# Swaps at the interface of an antibody Fv and a cystatin domain protein

The target is a cystatin domain protein from an unclassified Limnohabitans bacterium. The binder is an antibody Fv, a VH and a VL chain, with residues numbered sequentially along each chain.

Target sequence: MGGAWAPADAFSPEVQEAARFAVQTFAVQNKARVLYKDVTQARQQVVAGLNFELQLQVTLDGTSRSVSATVWRQPDGSYRLRAWEWLD

Starting design: VH: DVQLVESGGGLVQPGGSRKLSCAASGFTFSDYHMHWVRQAPEMGLEWVAYIRGPEGPAYYGDTVKGRFTISRDNPKNTLFLQMTSLRSEDTAMYYCARESADGGGIPEGFAYWGQGTSVTVSS VL: NIMLTQSPSSLAVSAGERVTMSCKSTQSVEERLFGLNILAWYQQKPGQSPKLLIYWASKRHSGVPDRFTGSGSGTDFTLTINSVQPEDLAVYYCHQDFEWFTFGGGTKLEIK

Here is the predicted structure of the unmutated complex.
Amino acid sequence: MGGAWAPADAFSPEVQEAARFAVQTFAVQNKARVLYKDVTQARQQVVAGLNFELQLQVTLDGTSRSVSATVWRQPDGSYRLRAWEWLD
Amino acid sequence: DVQLVESGGGLVQPGGSRKLSCAASGFTFSDYHMHWVRQAPEMGLEWVAYIRGPEGPAYYGDTVKGRFTISRDNPKNTLFLQMTSLRSEDTAMYYCARESADGGGIPEGFAYWGQGTSVTVSS
Amino acid sequence: NIMLTQSPSSLAVSAGERVTMSCKSTQSVEERLFGLNILAWYQQKPGQSPKLLIYWASKRHSGVPDRFTGSGSGTDFTLTINSVQPEDLAVYYCHQDFEWFTFGGGTKLEIK
Repeated sequence: MGGAWAPADAFSPEVQEAARFAVQTFAVQNKARVLYKDVTQARQQVVAGLNFELQLQVTLDGTSRSVSATVWRQPDGSYRLRAWEWLD
Repeated sequence: DVQLVESGGGLVQPGGSRKLSCAASGFTFSDYHMHWVRQAPEMGLEWVAYIRGPEGPAYYGDTVKGRFTISRDNPKNTLFLQMTSLRSEDTAMYYCARESADGGGIPEGFAYWGQGTSVTVSS
Repeated sequence: NIMLTQSPSSLAVSAGERVTMSCKSTQSVEERLFGLNILAWYQQKPGQSPKLLIYWASKRHSGVPDRFTGSGSGTDFTLTINSVQPEDLAVYYCHQDFEWFTFGGGTKLEIK
């Protein structure tokens, strides 16, 4: 399905943009009160484009939660939120 | 124009119950997260309860958890606060408040408040 | 929980004077992906409901006069009224909803 997963810099512009997209997309799609707190781990995988797997700390309705989000940046530069799984 | 109108307050004895209503108009009610905020006489504002649009879940301040229930009837554009086991410290003006942004936006504070309804708990 | 401490608790000034008041949080209220501080200021005039003045620490709500400015970031925030008017008599509350929903204790502004 693509290259191996490799660590990514949580503070890189690429990871930050993917995190922004993930949080914003989830919040809009679910009408959810979700706010970003931190990226605690990031991985990326070369595919047709890039997959990002992000472990995030967020608030949901005011409470801290942990989530694993998968974001696909397609070759044309557009994004898709592929997975959002609560870890806690 | 956005309007929020609270009702159902009044005098109640300790240990009693009371259900507050907030009639909403001028916006798509189900798109918005809603709050109750109270203010005891001569005191500051205290957040009481929150319900996510359209159908929850609901969350409560520590001082009311287990005694108060927030709910909404979206077809009737109405928010409720069911209060039970009332205490003298629950005496306050109760405000219904709407978040400025609809659900899914970054919070912009509470731009819309009702006029409040007064609850007095006295023996 | 994020606690908000406002200071001073009250002050009195003459019309036309510049007023500053402080709100300090025990933890950062900054949403760092968008760079927004989830901190609001409200005005409550005697006998009235609170009115939103400022959100995101510094953005004026629609219809709020230019004399009201918010500033600060992270844990330290300030509301400034550049030239106080008699109708500014009120209690001013800060409020965060980054993590839970917390109001400060308020600052009462009186006009001499």

Every structure and every verdict on binding here comes from structure prediction; nothing was measured.

In the starting model, the Fv sits over a helix, neighboring strands and two loops of the target. VH works mostly on the loops: Asp31 pairs with target Lys31, Arg52 with target Asp61, and Glu99 with target Arg33, while Tyr50 lies against both Arg33 and Asp61. VL covers the rest. Its first CDR loop (CDR-L1) reaches the helix around target Arg20, and its third (CDR-L3) lies along target Leu35, Lys37 and Gly62. Each variant below is built on the current lead, and its swaps are carried forward only if it is predicted to bind better.

1. VH Pro107, in CDR-H3, packs against target Arg33 and Leu35. VL Glu31, in CDR-L1, also rests on Leu35, and VL Glu99, in CDR-L3, forms a salt bridge with Lys37, packs on Thr59 and hydrogen-bonds to Ser64. Does the variant with VH proline 107 to tyrosine, VL glutamate 31 to phenylalanine and VL glutamate 99 to aspartate bind the target less well than the current lead? Yes, it is predicted to bind far less well, so the lead stands. The model finds no dependable placement for it, so no new contacts can be read. Two much bulkier side chains may crowd the site, but the three swaps can't be separated.

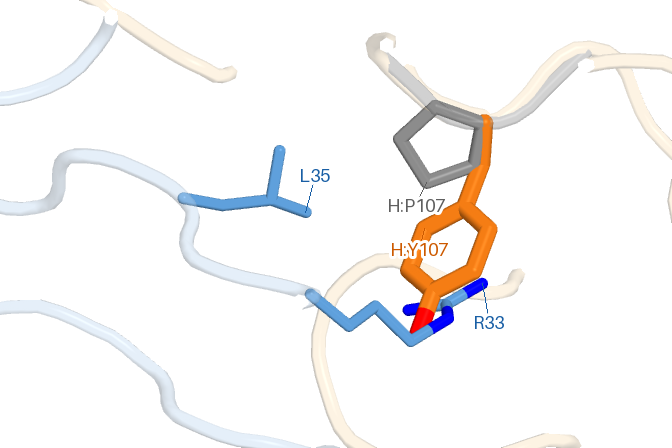
VH proline 107 to tyrosine near target Arg33 and Leu35, with the variant laid onto the earlier design's pose; old side chain gray, new one orange, target residues blue. Here and below, any dashes link polar atoms that lie close in one sampled model; the text follows the consensus of the predictions, so the two can differ.

2. VH Tyr59, in CDR-H2, packs on target Asp61 and hydrogen-bonds to it; VL Phe101, in CDR-L3, packs on Arg33. Is the variant with VH tyrosine 59 to histidine and VL phenylalanine 101 to glutamine a weaker or stronger partner for the target? Weaker, the prediction says, and the lead is unchanged. Histidine 59 keeps both contacts with Asp61, whereas glutamine 101 has no steady contact. VL Asp97 also stops packing on Arg33, and VL Leu33 lets go of Gln16. Losing an aromatic ring beside Arg33 is a likely cause, though the pair was tried together.

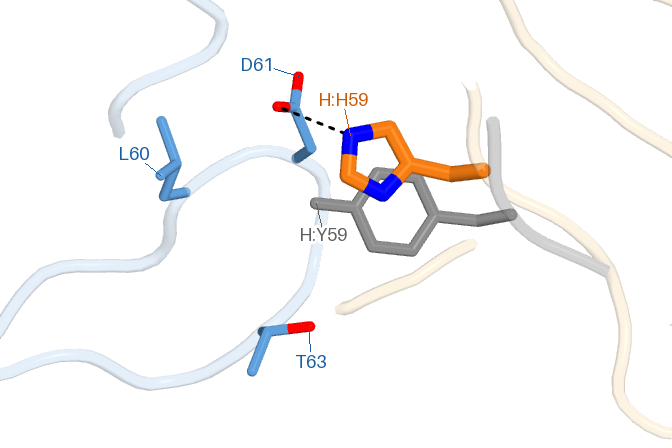
VH tyrosine 59 to histidine, with target Leu60, Asp61 and Thr63.

3. VL Trp100, in CDR-L3, pairs backbone to backbone with target Gly62 and packs its side chain on Thr63. Does tryptophan 100 to aspartate render the binder less effective at binding the target? No; it is predicted to be about equally effective, and the swap is not carried forward. The backbone pairing survives while the Thr63 contact goes, along with the packing of VH His33 and Tyr50 on Arg33. The backbone, more than the side chain, seems to matter at this position.

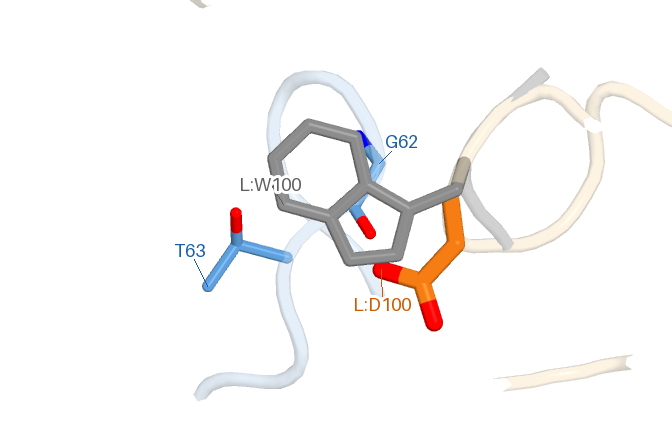
VL tryptophan 100 to aspartate, with target Gly62 and Thr63.

4. VH Tyr50, in CDR-H2, packs on target Arg33 and Asp61 and hydrogen-bonds to Asp61. Describe the change in predicted affinity resulting from tyrosine 50 to arginine. Predicted affinity falls steeply, and tyrosine stays. No trustworthy pose emerges, so the new contacts are unknown. A second positive charge close to Arg33 is a plausible problem, even with Asp61 nearby to attract it.

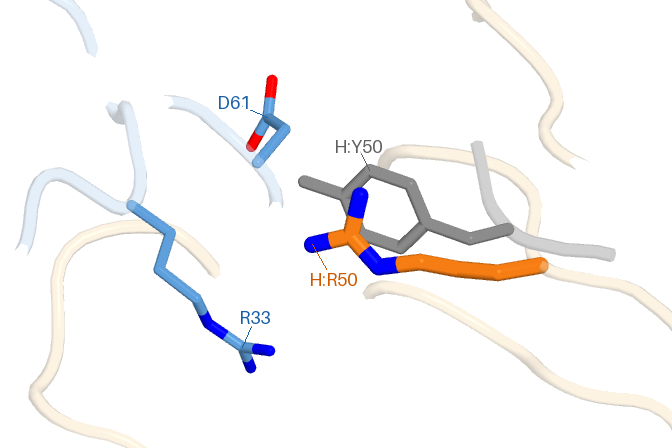
VH tyrosine 50 to arginine, with target Arg33 and Asp61.

5. VL Phe34, in CDR-L1, packs on target Arg20 and Gln24, both on the helix. Hypothetically, would phenylalanine 34 to leucine make this binder worse at binding the target or better? Better, by prediction, and leucine 34 joins the current lead. It still packs on Arg20 but gives up Gln24. The contacts alone don't explain the gain.

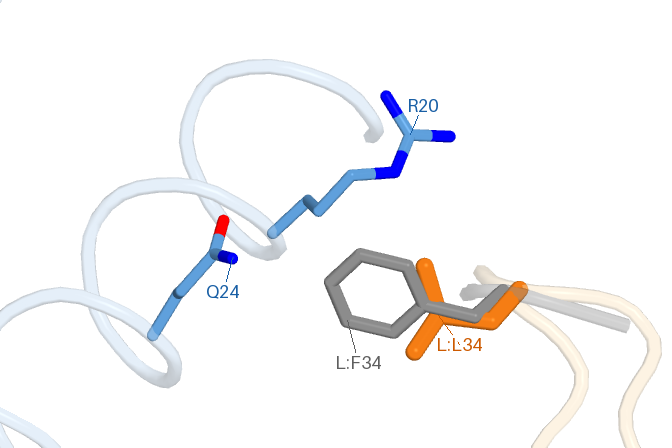
VL phenylalanine 34 to leucine, with target Arg20 and Gln24.

6. Next door, VL Leu33 packs on target Gln16, Ala19, Arg20 and Tyr36, and its backbone hydrogen-bonds to Arg20. Describe how the leucine 33 to valine variant binds the target compared with the current lead. It is predicted to bind much more weakly, so leucine remains. Valine touches only Arg20 and Tyr36, and the backbone hydrogen bond disappears. The smaller side chain may fill this spot poorly in its present surroundings.

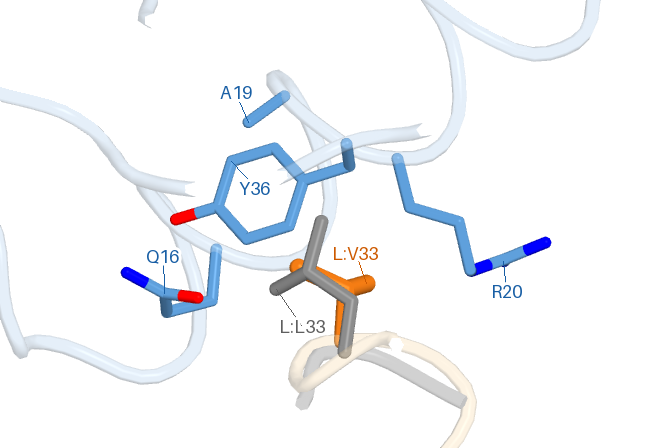
VL leucine 33 to valine, with target Gln16, Ala19, Arg20 and Tyr36.

7. VH Arg52, in CDR-H2, forms a salt bridge with target Asp61. Does the arginine 52 to asparagine variant bind the target less well than the current lead? No, it is predicted to bind about as well; arginine is kept. Asparagine hydrogen-bonds to Asp61 and packs on it, though VH Tyr59 loses its own hydrogen bond there. A polar, uncharged side chain can still partner an aspartate, which may offset the lost charge pairing.

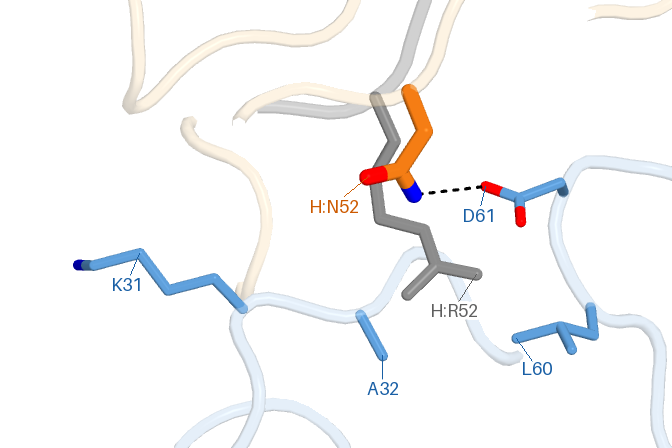
VH arginine 52 to asparagine, with target Lys31, Ala32, Leu60 and Asp61.

8. VH Glu99, in CDR-H3, packs on target Arg33 and forms a salt bridge with it. VL Trp100 again offers its backbone pairing with Gly62 and its packing on Thr63. Is the variant with VH glutamate 99 to aspartate and VL tryptophan 100 to aspartate a weaker or stronger partner for the target? Stronger, according to the prediction, and both swaps enter the current lead. Aspartate 99 keeps both contacts with Arg33, and aspartate 100 keeps the backbone pairing. VL Phe101 now also packs on Asp61 and Gly62, while VL Glu99 loses its hydrogen bond to Ser64. Since the swap at VL 100 made little difference alone on an earlier lead, VH 99 may be the source of the gain, but this is not isolated.

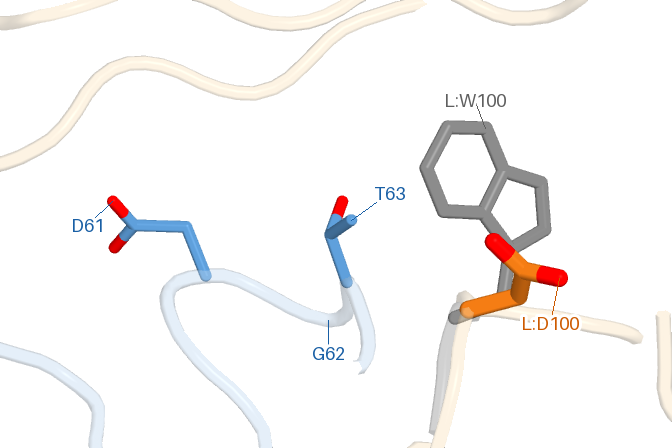
VL tryptophan 100 to aspartate, with target Asp61, Gly62 and Thr63.

9. VH Tyr50 still packs on target Arg33 and Asp61 and hydrogen-bonds to Asp61; VH Ile106, in CDR-H3, only grazes Leu35; VL Leu34 packs on Arg20. Does combining VH tyrosine 50 to asparagine, VH isoleucine 106 to proline and VL leucine 34 to tryptophan render the binder less effective at binding the target? Yes, it is predicted to be less effective, and none of the three is kept. All three new side chains make only marginal contact: asparagine with Asp61, proline with Leu35, tryptophan with Gln24. VL Glu31 gains packing on Leu35, but VH Asp31 loses its salt bridge with Lys31. Asparagine's lack of an aromatic ring probably contributes, though the swaps came together.

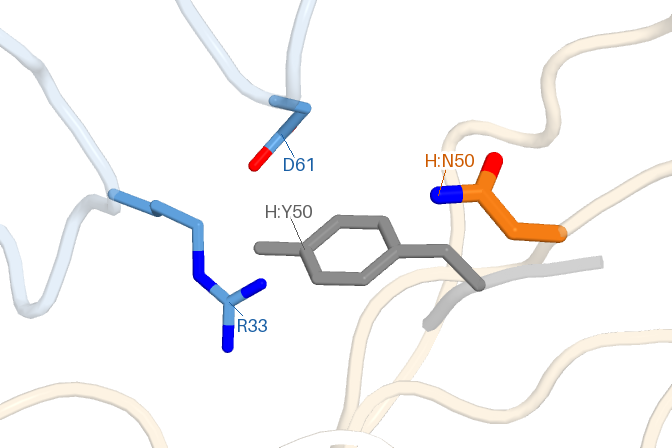
VH tyrosine 50 to asparagine, with target Arg33 and Asp61.

10. The same VH Tyr50, with the same contacts, is now swapped alone. Describe the change in predicted affinity resulting from tyrosine 50 to tryptophan. Predicted affinity falls, and tyrosine stays once more. Tryptophan still packs on Arg33 and Asp61, but the hydrogen bond to Asp61 is gone. So are the Asp31 salt bridge with Lys31 and the packing of VH His33 and Asp99 on Arg33. Tryptophan lacks tyrosine's hydroxyl group, which likely accounts for the missing hydrogen bond.

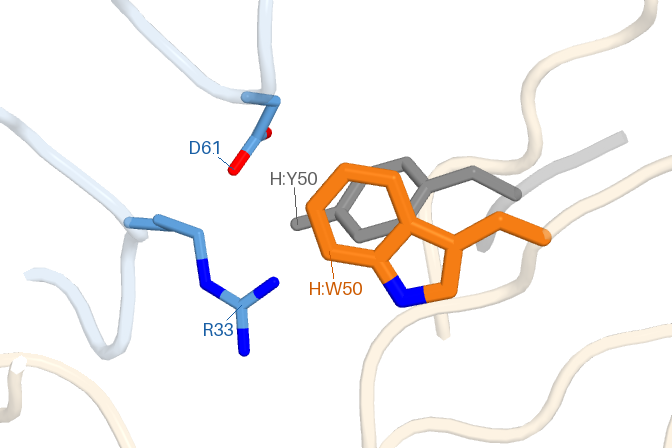
VH tyrosine 50 to tryptophan, with target Arg33 and Asp61.

11. In CDR-L1, VL Leu33 packs on target Gln16, Ala19, Arg20 and Tyr36, Leu34 packs on Arg20, and Ile38 has no steady contact. Hypothetically, would leucine 33 to valine, leucine 34 to phenylalanine and isoleucine 38 to methionine together make this binder worse at binding the target or better? Better, by prediction, and all three become part of the current lead. Valine 33 packs on Arg20, Val23, Gln24 and Tyr36, phenylalanine 34 just grazes Gln24, and methionine 38 packs on Leu35. VL Arg32 adds a backbone-to-backbone hydrogen bond with Tyr36. Valine 33 did badly alone on an earlier lead, so its value appears to depend on its surroundings; which swap drives the gain is unknown.

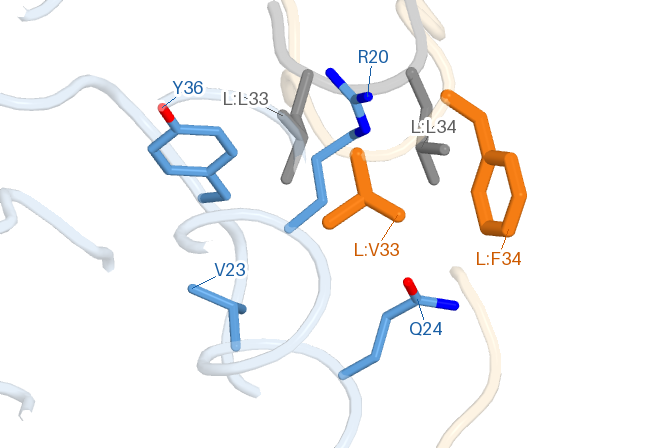
VL leucine 33 to valine and leucine 34 to phenylalanine, with target Arg20, Val23, Gln24 and Tyr36; the old binder is laid onto the new pose.

12. VH Tyr59 packs on target Asp61, VL Val33 on Arg20, Val23, Gln24 and Tyr36, and VL Phe101 on Arg33, Asp61 and Gly62. Describe how the variant with VH tyrosine 59 to phenylalanine, VL valine 33 to isoleucine and VL phenylalanine 101 to tyrosine binds the target compared with the current lead. It is predicted to bind far more weakly, and the lead holds. Phenylalanine 59 still packs on Asp61, but isoleucine 33 loses Arg20. Tyrosine 101 hydrogen-bonds to the backbone of Gly62 yet no longer packs on Arg33 or Asp61. VH His33 and Tyr50 also stop packing on Arg33, so a weakened grip there may be the cause, whichever swap is behind it.

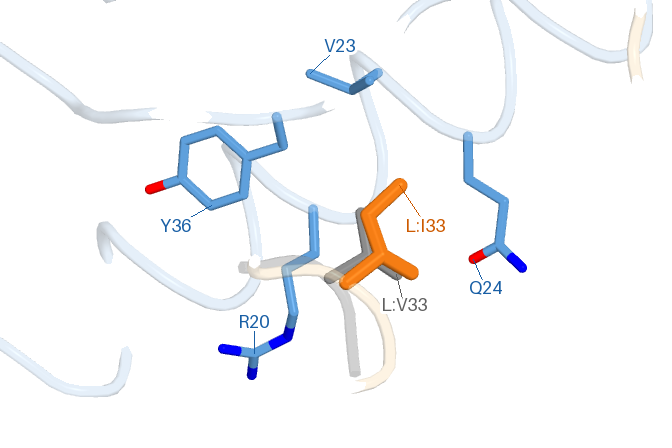
VL valine 33 to isoleucine, with target Arg20, Val23, Gln24 and Tyr36.

13. VL Phe98, in CDR-L3, packs on target Leu35, Lys37 and Thr59, and its backbone hydrogen-bonds to Thr59. Does the phenylalanine 98 to tyrosine variant bind the target less well than the current lead? Yes, far less well by prediction, so phenylalanine stays. Tyrosine gains a side-chain hydrogen bond to the backbone of Tyr36 but loses its packing on Thr59, and VL Arg32 loses its backbone pairing with Tyr36. The added polar hydroxyl probably suits this partly greasy spot poorly.

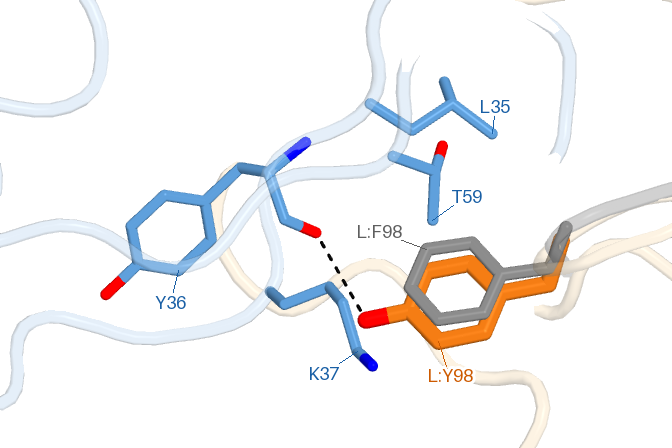
VL phenylalanine 98 to tyrosine, with target Leu35, Tyr36, Lys37 and Thr59.

14. VH His33, in CDR-H1, packs on target Arg33; VH Tyr50 and VL Val33 hold the contacts already described. Is the variant with VH histidine 33 to serine, VH tyrosine 50 to aspartate and VL valine 33 to histidine a weaker or stronger partner for the target? Much weaker, the prediction suggests, and nothing is carried forward. No reliable pose appears, so the new contacts can't be described. Aspartate 50 would bring negative charge near Asp61, a possible contributor among three inseparable swaps.

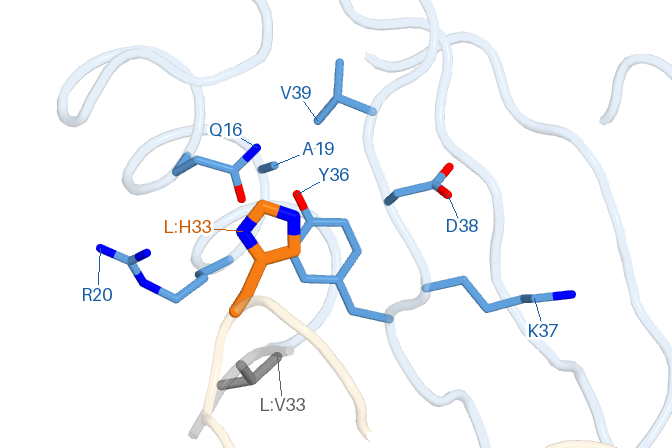
VL valine 33 to histidine, with target Gln16, Ala19, Arg20, Tyr36, Lys37, Asp38 and Val39; the variant is laid onto the earlier design's pose.

15. VL Asp100 pairs backbone to backbone with target Gly62. Does aspartate 100 to glycine render the binder less effective at binding the target? No; it is predicted to be about equally effective, and aspartate is retained. Glycine keeps the backbone pairing, though VL Phe98 loses its packing on Thr59. With no side chain needed for that pairing, the level result is unsurprising.

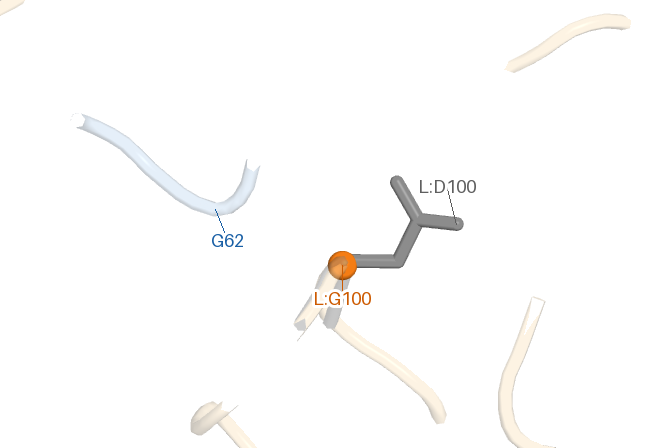
VL aspartate 100 to glycine, with target Gly62.

The overall best is the lead set by the eleventh variant, predicted to bind far better than the starting design. It differs from the start by aspartate 99 in VH and by valine 33, methionine 38 and aspartate 100 in VL; position 34 is phenylalanine again.

Final design: VH: DVQLVESGGGLVQPGGSRKLSCAASGFTFSDYHMHWVRQAPEMGLEWVAYIRGPEGPAYYGDTVKGRFTISRDNPKNTLFLQMTSLRSEDTAMYYCARDSADGGGIPEGFAYWGQGTSVTVSS VL: NIMLTQSPSSLAVSAGERVTMSCKSTQSVEERVFGLNMLAWYQQKPGQSPKLLIYWASKRHSGVPDRFTGSGSGTDFTLTINSVQPEDLAVYYCHQDFEDFTFGGGTKLEIK

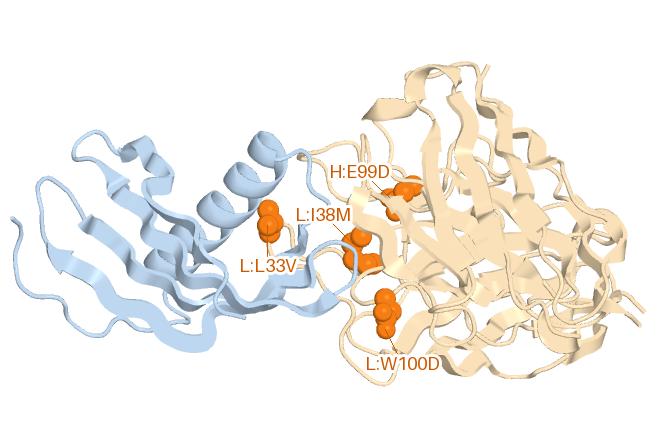
The whole final complex, target pale blue and binder pale orange, with the side chains that differ from the start as orange spheres.

What does this target want from a binder? The predictions favor a firm hold on target Arg33 and Asp61. VH 50 should stay tyrosine, an aromatic that can also hydrogen-bond: arginine and tryptophan fail alone, and asparagine and aspartate fail in groups. At VH 99 an acid faces Arg33, and aspartate looks at least as good as glutamate, though it was only tried with a second swap. VH 52 can be arginine or asparagine, since either can partner Asp61.

On VL, phenylalanine is favored at 98, where tyrosine is costly. It is also the safer choice at 101, although glutamine and tyrosine there were tested only alongside other swaps. Position 33 suits a greasy side chain, but the best one depends on its neighbors: valine fails alone and succeeds with phenylalanine 34 and methionine 38. Position 34 itself remains unsettled. Position 100 tolerates tryptophan, aspartate or glycine, as long as its backbone still meets Gly62. The main things to avoid are positive charge at VH 50, an added hydroxyl at VL 98, and several simultaneous swaps among the residues around Arg33.